Client: The target is a peptidase inhibitor family I36 protein from Micrococcales: MKLLKRSLVALLASGLVAMTGTTSASAATGDCASGYACVWEHPQFGGRYFGTAKSKAALTSLINVASSAAANGASCRYTRFYDDRTLNNEPSGSYFTLYSKQLMGSNYRDPDLRNGAGLDGAGRNFDDTIEGVWFTGC

The starting minibinder is: VVVFRELLKRGLRVPQDSNGRIAFILEKLNAYAEEYEGPSNSVIIAVKDTERAKEVVKELEKNGLKAQIIGKTLEGYIKIEVDLRPLLQ

Co-folded model of the target and the binder:
């Protein structure tokens, strides 16, 4: 049973960030901020994006709509992207794993969750299923 | 520590995409946001209290970025909105 729980930072991401300008640079290359894990609405790191510096028992944005992902933890070598959520603990469902870009140098992004390019979940379709994100290997 | 004003004077480029600009500012100013989302030409960061918030705003403005305290989280952290448009050349 998955439960919805608002994290204490959910209000920070509740739409306070406004699109007030335009940039013609469309596709990001999967750049995720140092210390963060990131998901995007569309494949190839397109559309809306959400980044988090902390593990999320339940994503506060883009839950069940992510189609690409990246990880760049500053002290945690791995990030698991789960297809389930919990109240406050690491989820227990299926997941794939990305490496931290800055700590590991490779395997830090997946441009298309339909084909499952990450570790632990390679070949499995995680498109539109990600509900939780957990930093590990700290 | 790199001063953005000196980077801009030397013609060094900063990221043009919204996510890249957020990543750049968080790294170069050692700033923190628990979460962020976009696309956006701004980012909202949170710091633990008012004294820290004033220090962060001062540092951002020293680097040529407009910043404004805009409220608090439910937990009492101070929210600061940072205008990232100056990072576009």
């Amino acid at each position: 049973m998955k439960l919805l729980k608002r994290s204490l930072v959910a209000l920070l991401a509740s739409g306070l960030v406004a699109m007030t300008g335009t940039t013609s640079a469309s596709a990001a290359t999967g750049d995720c901020a140092s210390g963060y894990a990131c998901v995007w609405e569309h494949p190839q790191f397109g559309g809306r994006y959400f980044g988090t510096a902390k593990s999320k028992a339940a994503l506060t944005s883009l839950i069940n709509v992510a189609s690409s992902a990246a990880a760049n933890g500053a002290s945690c070598r791995y990030t698991r992207f789960y297809d389930d959520r919990t109240l406050n603990n690491e989820p227990s469902g299926s997941y794939f794993t990305l490496y931290s870009k800055q700590l590991m140098g490779s395997n830090y992004r997946d441009p298309d969750l339909r084909n499952g390019a990450g570790l632990d979940g390679a070949g499995r379709n995680f498109d539109d299923t990600i509900e939780g994100v957990w930093f590990t290997g700290c | 520590v790199v001063v953005f004003r000196e980077l801009l004077k030397r013609g060094l480029r900063v990221p043009q995409d919204s996510n890249g600009r957020i990543a750049f500012i968080l790294e170069k100013l050692n700033a923190y946001a628990e979460e962020y989302e976009g696309p956006s030409n701004s980012v909202i960061i949170a710091v633990k209290d008012t004294e820290r918030a004033k220090e962060v705003v001062k540092e951002l403005e020293k680097n040529g970025l407009k910043a404004q305290i805009i409220g608090k989280t439910l937990e009492g952290y101070i929210k600061i909105e940072v205008d990232l448009r100056p990072l576009l050349q």

Consultant: All structures and binding effects here are a model's predictions, untested by experiment.

Client: The first design is A23V. Binder A23, in helix 2, rests against target A33.

Consultant: It is inferior by the score and has no reliable pose. Valine may be too bulky in this particular setting. The starting binder remains the parent sequence, meaning the best so far.

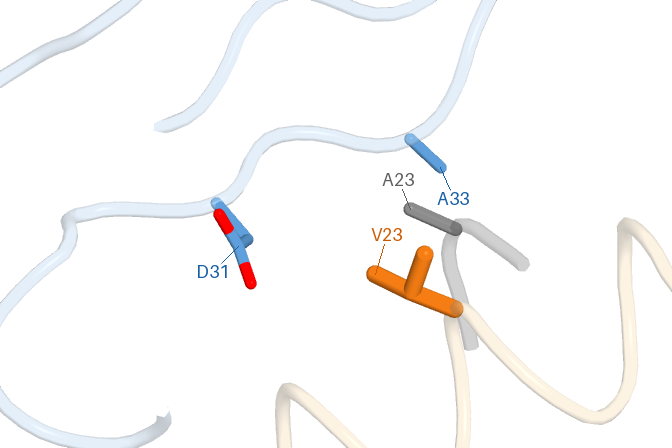
A23V near target D31 and A33, with the old side chain gray, the new one orange and target residues blue. Throughout, dashed lines are the polar contacts of just the one model drawn; a bond that most other predictions lack is treated as absent in the text.

Client: What about Q16F/Y36W? Binder Q16 has no stable contact. Binder Y36, in strand 1, lies against target A33, Y36, Y49 and G51, and hydrogen-bonds to the backbones of A33 and G51.

Consultant: The pair is predicted to diminish binding sharply, leaving the pose uncertain. Tryptophan lacks tyrosine's hydroxyl and may overfill the site, though Q16F could contribute.

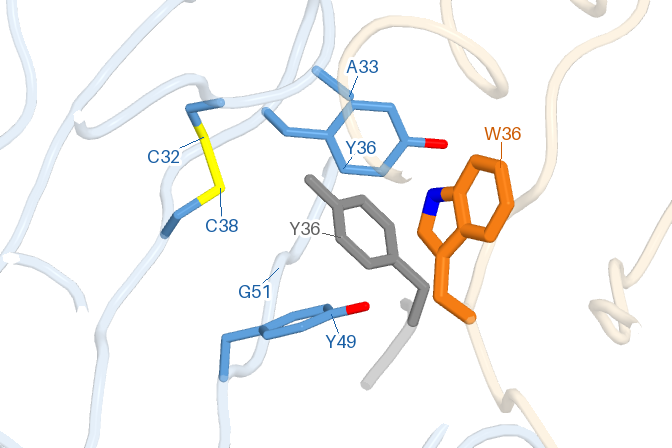
Y36W among target A33, Y36, Y49 and G51.

Client: And Q16A/Y32E/E37P/N41L? Binder Y32 touches target A53, and binder E37 lies on target F50 and hydrogen-bonds to S61. The other two lack steady contacts.

Consultant: This comes out far behind in the prediction, with no dependable pose. Proline could distort strand 1, but it is only one of four suspects.

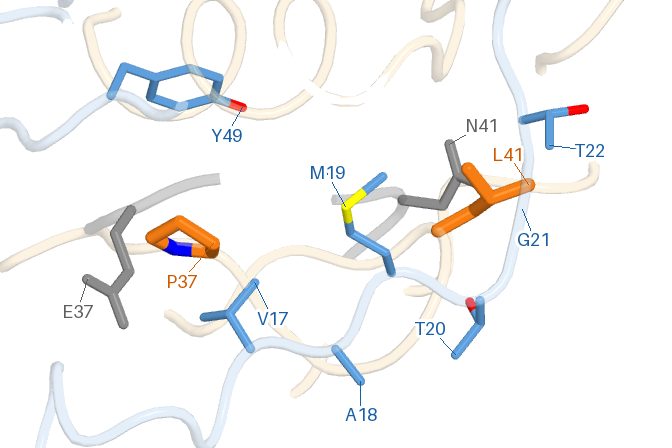
E37P and N41L with target residues including M19, T20 and Y49.

Client: Next is N19Q/I22A/A33V/P39Y. Binder N19, I22 and P39 all touch target Y49, and N19 hydrogen-bonds to it and to the D31 backbone. Binder A33's backbone bonds to target Y36.

Consultant: The modelled interface improves greatly, and this becomes the parent sequence. In a shifted pose, Q19 contacts target W40 and Y49, A22 still meets Y49, V33 keeps the backbone bond, and Y39 covers target G47 and R48. Binder N30 gains target S34 and Y36, while binder Y32 leaves target A53. Longer side chains at 19 and 39 may cover more surface, but no mutation is tested alone.

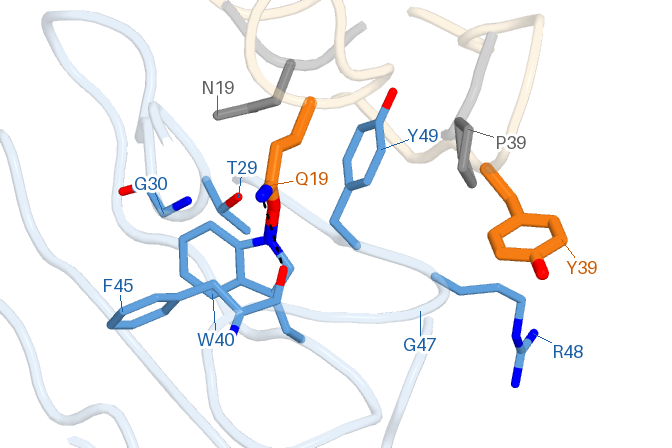
N19Q and P39Y near target W40, G47, R48 and Y49.

Client: How does E27F fare? Binder E27, in helix 2, only grazes target S34.

Consultant: It is predicted to be strongly deleterious. The pose moves, and F27 finds no lasting contact. An aromatic ring may suit this polar edge poorly, though the contacts hardly explain so large a loss.

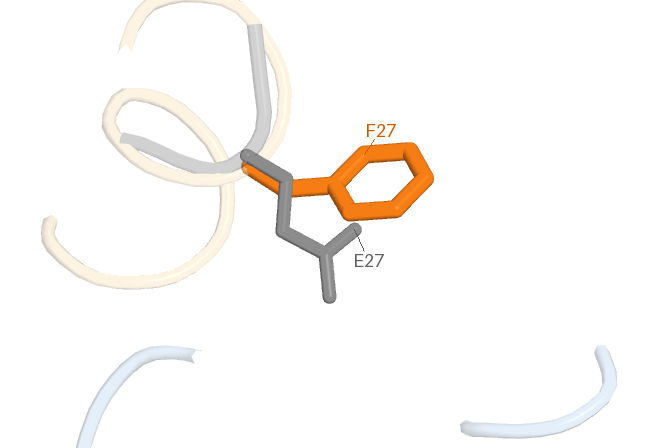
E27F, with no target residue near enough to draw.

Client: Consider Q19T/A23Q/E34D/V43I. Binder Q19 touches target W40 and Y49, and A23 touches target D31 and A33. Binder E34 pairs with target A53's backbone and touches K54, while V43 brushes target Y49.

Consultant: The design is far inferior by the score. T19 hydrogen-bonds to target W40, but it and I43 lose Y49. Q23 keeps its neighbors, and D34 adds a salt bridge to target K54. As the pose shifts, binder N30's contacts and binder Y36's bond to target A33 disappear, plausibly outweighing the gains.

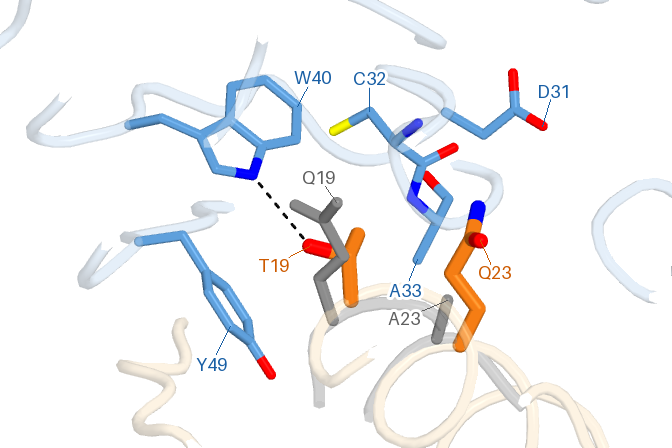
Q19T and A23Q near target D31, A33, W40 and Y49.

Client: What of Y36V alone, replacing the binder tyrosine set among target A33, Y36, Y49 and G51?

Consultant: The modelled interface deteriorates severely, and no trustworthy pose emerges. Valine suits strands, so the likely loss is the ring's packing and the hydroxyl's bond to target A33.

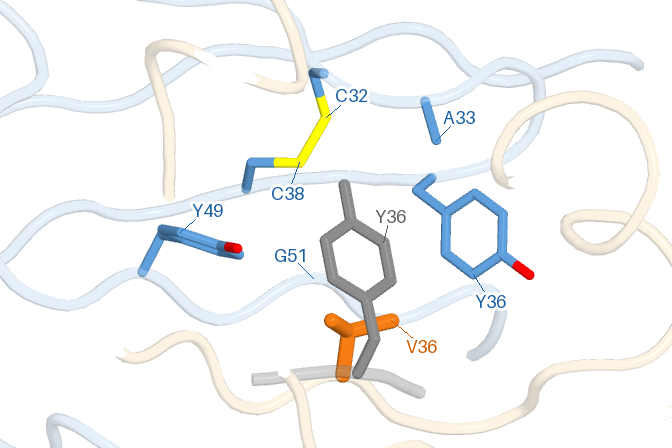
Y36V among target A33, Y36, Y49 and G51.

Client: Then L26V/K62R? Binder L26, in helix 2, touches target A33. K62, in helix 3, has no regular partner.

Consultant: These are predicted to boost binding and join the parent sequence. V26 touches target A33 and Y36, while R62 stays off the interface. Binder E27 now packs against target A33 and S34, and V33 against target Y36, although N30 loses its bond to S34. The shorter valine may let the helix settle closer, but its effect isn't isolated.

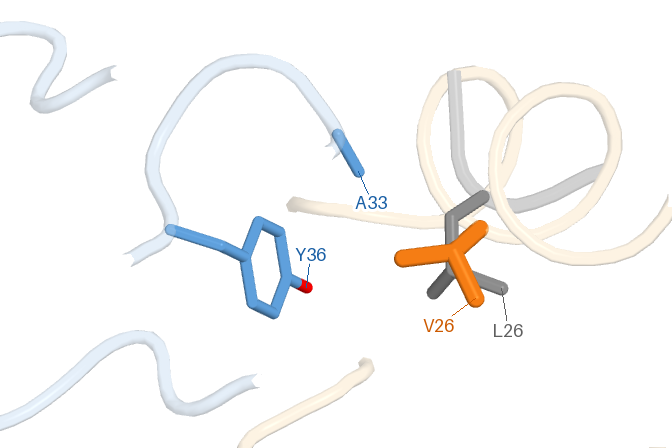
L26V beside target A33 and Y36.

Client: What happens with L7V/E34Q/Y36R/E55D? Binder E34 pairs with target A53 and forms a salt bridge to K54, and binder Y36 fills its usual site. L7 and E55 lack stable contacts.

Consultant: Predicted binding diminishes steeply, with no credible pose. Losing the tyrosine is a likely cause, given Y36V, and removing E34's charge may add to it.

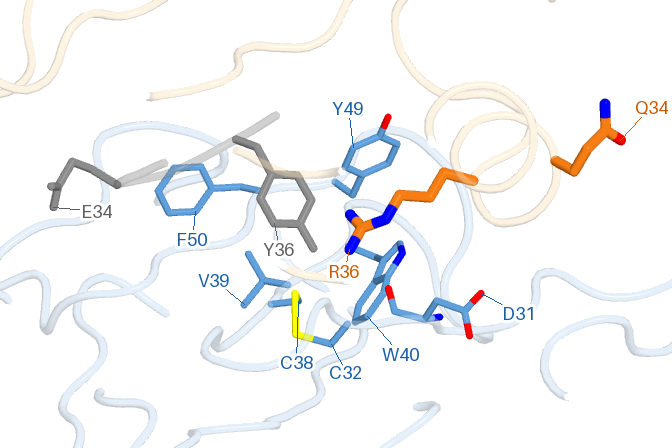
Y36R and E34Q with target residues including C38, W40, Y49 and F50.

Client: And V2H/L7F/E27K/R62I? Only binder E27 has steady contacts, touching target A33 and S34 and hydrogen-bonding to the S34 backbone.

Consultant: It comes out behind in the prediction. In the altered pose, K27 touches only target S34, without the hydrogen bond, and the others stay unengaged. Lysine cannot accept that bond as glutamate can, which may be part of the cost.

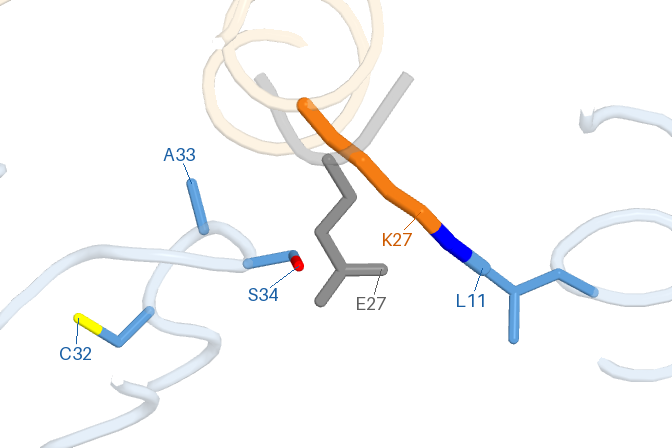
E27K near target A33 and S34.

Client: Now L12F/N30E/E37Y/E59R. Binder N30 skims target S34 and Y36, and E37 touches target F50 and bonds to S61. L12 and E59 have no steady partners.

Consultant: The set is predicted to be highly deleterious. The pose shifts, E30 only grazes target Y36, and Y37 keeps F50 but loses S61. That missing hydrogen bond may matter, though the mutations can't be separated.

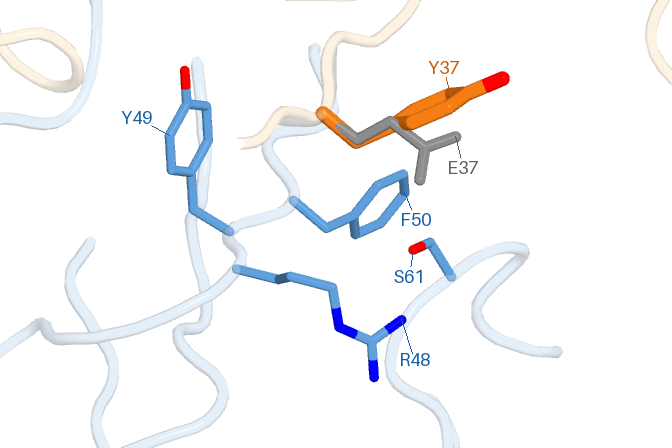
E37Y near target F50 and S61.

Client: What about D17N/A23V? Binder D17 sits near the like-charged target D31, and A23 touches target A33.

Consultant: This is predicted to be neutral, so the parent sequence stays. N17 brushes target A27, V23 touches target D31 and A33, and binder E27 stops packing on target S34. Relieved repulsion may offset a cost of valine, or this parent may simply accommodate it better than the original.

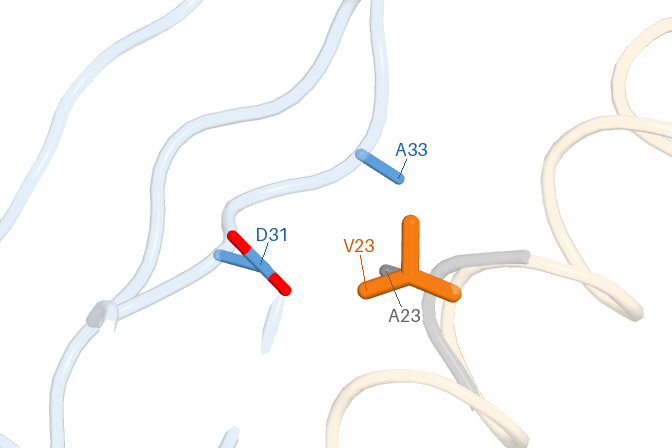
A23V beside target D31 and A33.

Client: And L84F? Binder L84, in a loop, makes only glancing contact with target Y49.

Consultant: It is inferior by the score. F84 holds no contact, and in the shifted pose binder F4 and F24 meet the target's hydrophobic N-terminal stretch. Those contacts don't explain the decline.

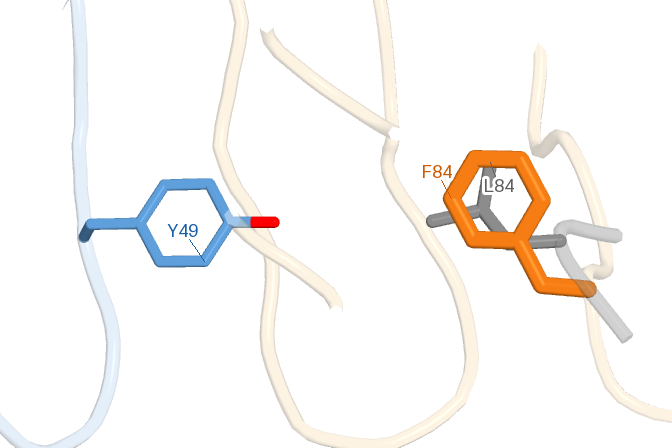
L84F near target Y49.

Client: How about K28Q/V33L? Binder K28 has no lasting contact. V33, just before strand 1, packs against target Y36 and bonds to it through the backbone.

Consultant: The modelled interface deteriorates badly, and the pose is unresolved. Leucine may crowd target Y36 where alanine and valine fit, though K28Q isn't excluded.

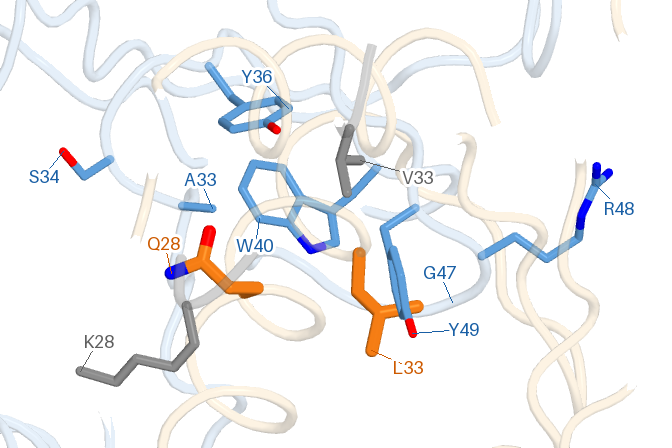
V33L and K28Q with target residues including A33, S34 and Y36.

Client: Next, A23E/E37Y. Binder A23 touches target A33, while E37 contacts target F50 and S61.

Consultant: It falls far behind in the prediction, without a convincing pose. E23 could repel target D31, and tyrosine at 37 may again forfeit the bond to target S61.

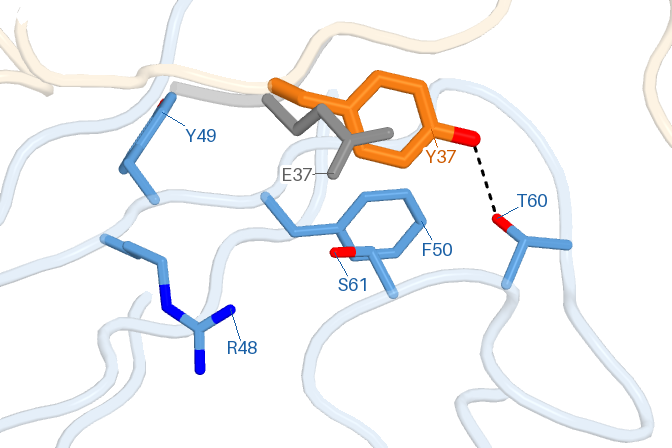
E37Y near target F50, T60 and S61.

Client: What does N30S do? Binder N30, in helix 2, lightly touches target S34 and Y36.

Consultant: It is predicted to be beneficial and enters the parent sequence. S30 merely grazes target Y36, but the pose adjusts so that binder D17 meets target T29 and Q19 meets target A28. The smaller side chain probably helps indirectly, letting the helix reseat.

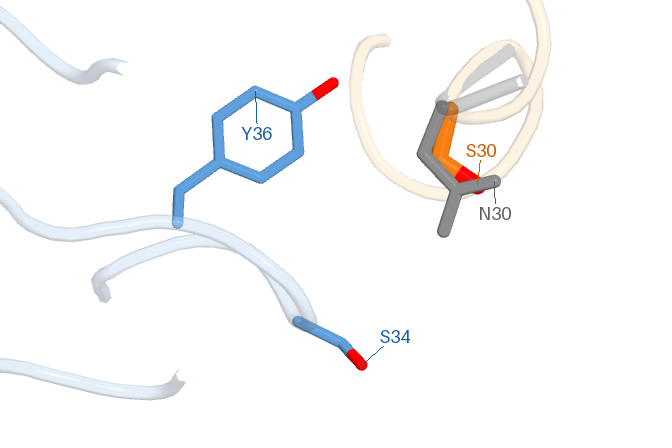
N30S near target S34 and Y36.

Client: And E27M/V33W/E35T/Y36W? Binder E27 bonds to target S34, V33 touches target Y36, and binder Y36 occupies its site by target G51. E35 lies on target F50 and T52, with a salt bridge to K56 and a hydrogen bond to T60.

Consultant: The combination is predicted to diminish binding drastically, and no pose is reliable. Two tryptophans probably crowd the interface, while two interacting glutamates are lost.

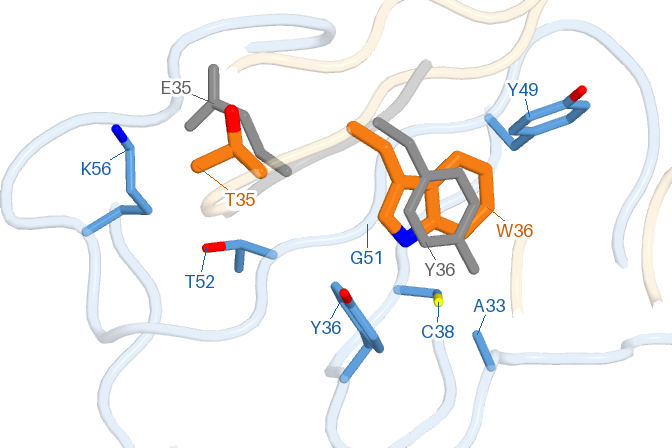
Y36W and E35T near target Y36, Y49, T52 and K56.

Client: What about G20I/E35M/E37Q/L84R? Binder G20 grazes target T29 and D31, and L84 grazes target Y49. Binder E35 and E37 flank target F50, bonding to K56, T60 and S61.

Consultant: This is much inferior by the score, with the pose in doubt. Methionine cannot form the salt bridge to target K56, and isoleucine may not fit where glycine did, but neither is isolated.

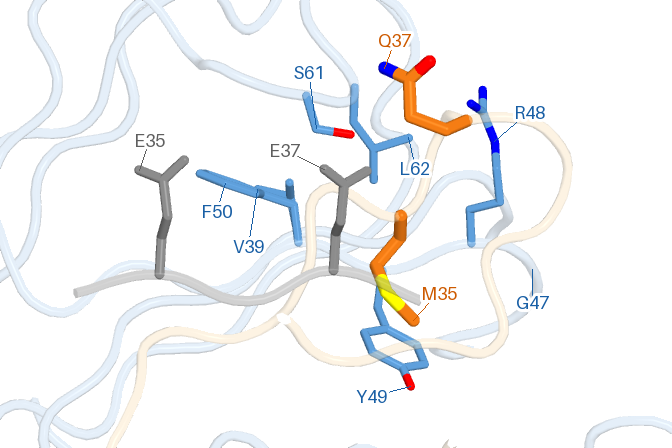
E35M and E37Q near target F50 and S61.

Client: Which design is best overall?

Consultant: The one carrying N19Q/I22A/L26V/N30S/A33V/P39Y/K62R, which comes out far ahead of the start and has a confidently predicted interface: VVVFRELLKRGLRVPQDSQGRAAFIVEKLSAYVEEYEGYSNSVIIAVKDTERAKEVVKELERNGLKAQIIGKTLEGYIKIEVDLRPLLQ

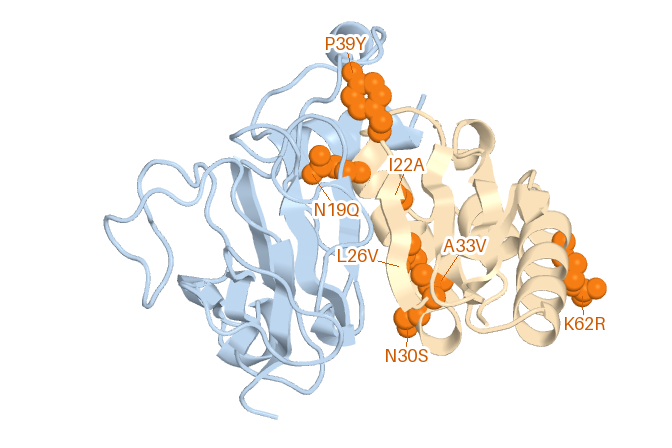
The final complex, with the target pale blue, the binder pale orange and changed side chains as orange spheres.

Client: So what does this target want from a binder?

Consultant: The predictions favor a strand whose residues 34, 36 and 38 pair with the backbone of target A53, G51 and Y49. Tyrosine at binder 36 has the clearest support. Around it, they favor glutamates at 34, 35 and 37, facing target K54, K56 and S61, and tyrosine at 39 over target G47 and R48, though these were only changed in combinations.

On binder helix 2, they favor glutamine at 19, reaching target W40 and nearby backbone, glutamate at 27 for target S34, and compact side chains at 22, 23, 26 and 30, with valine at 33 just beyond. They disfavor replacing binder Y36, putting phenylalanine at 27 or 84 and, less certainly, enlarging 33 or removing the strand's negative charges.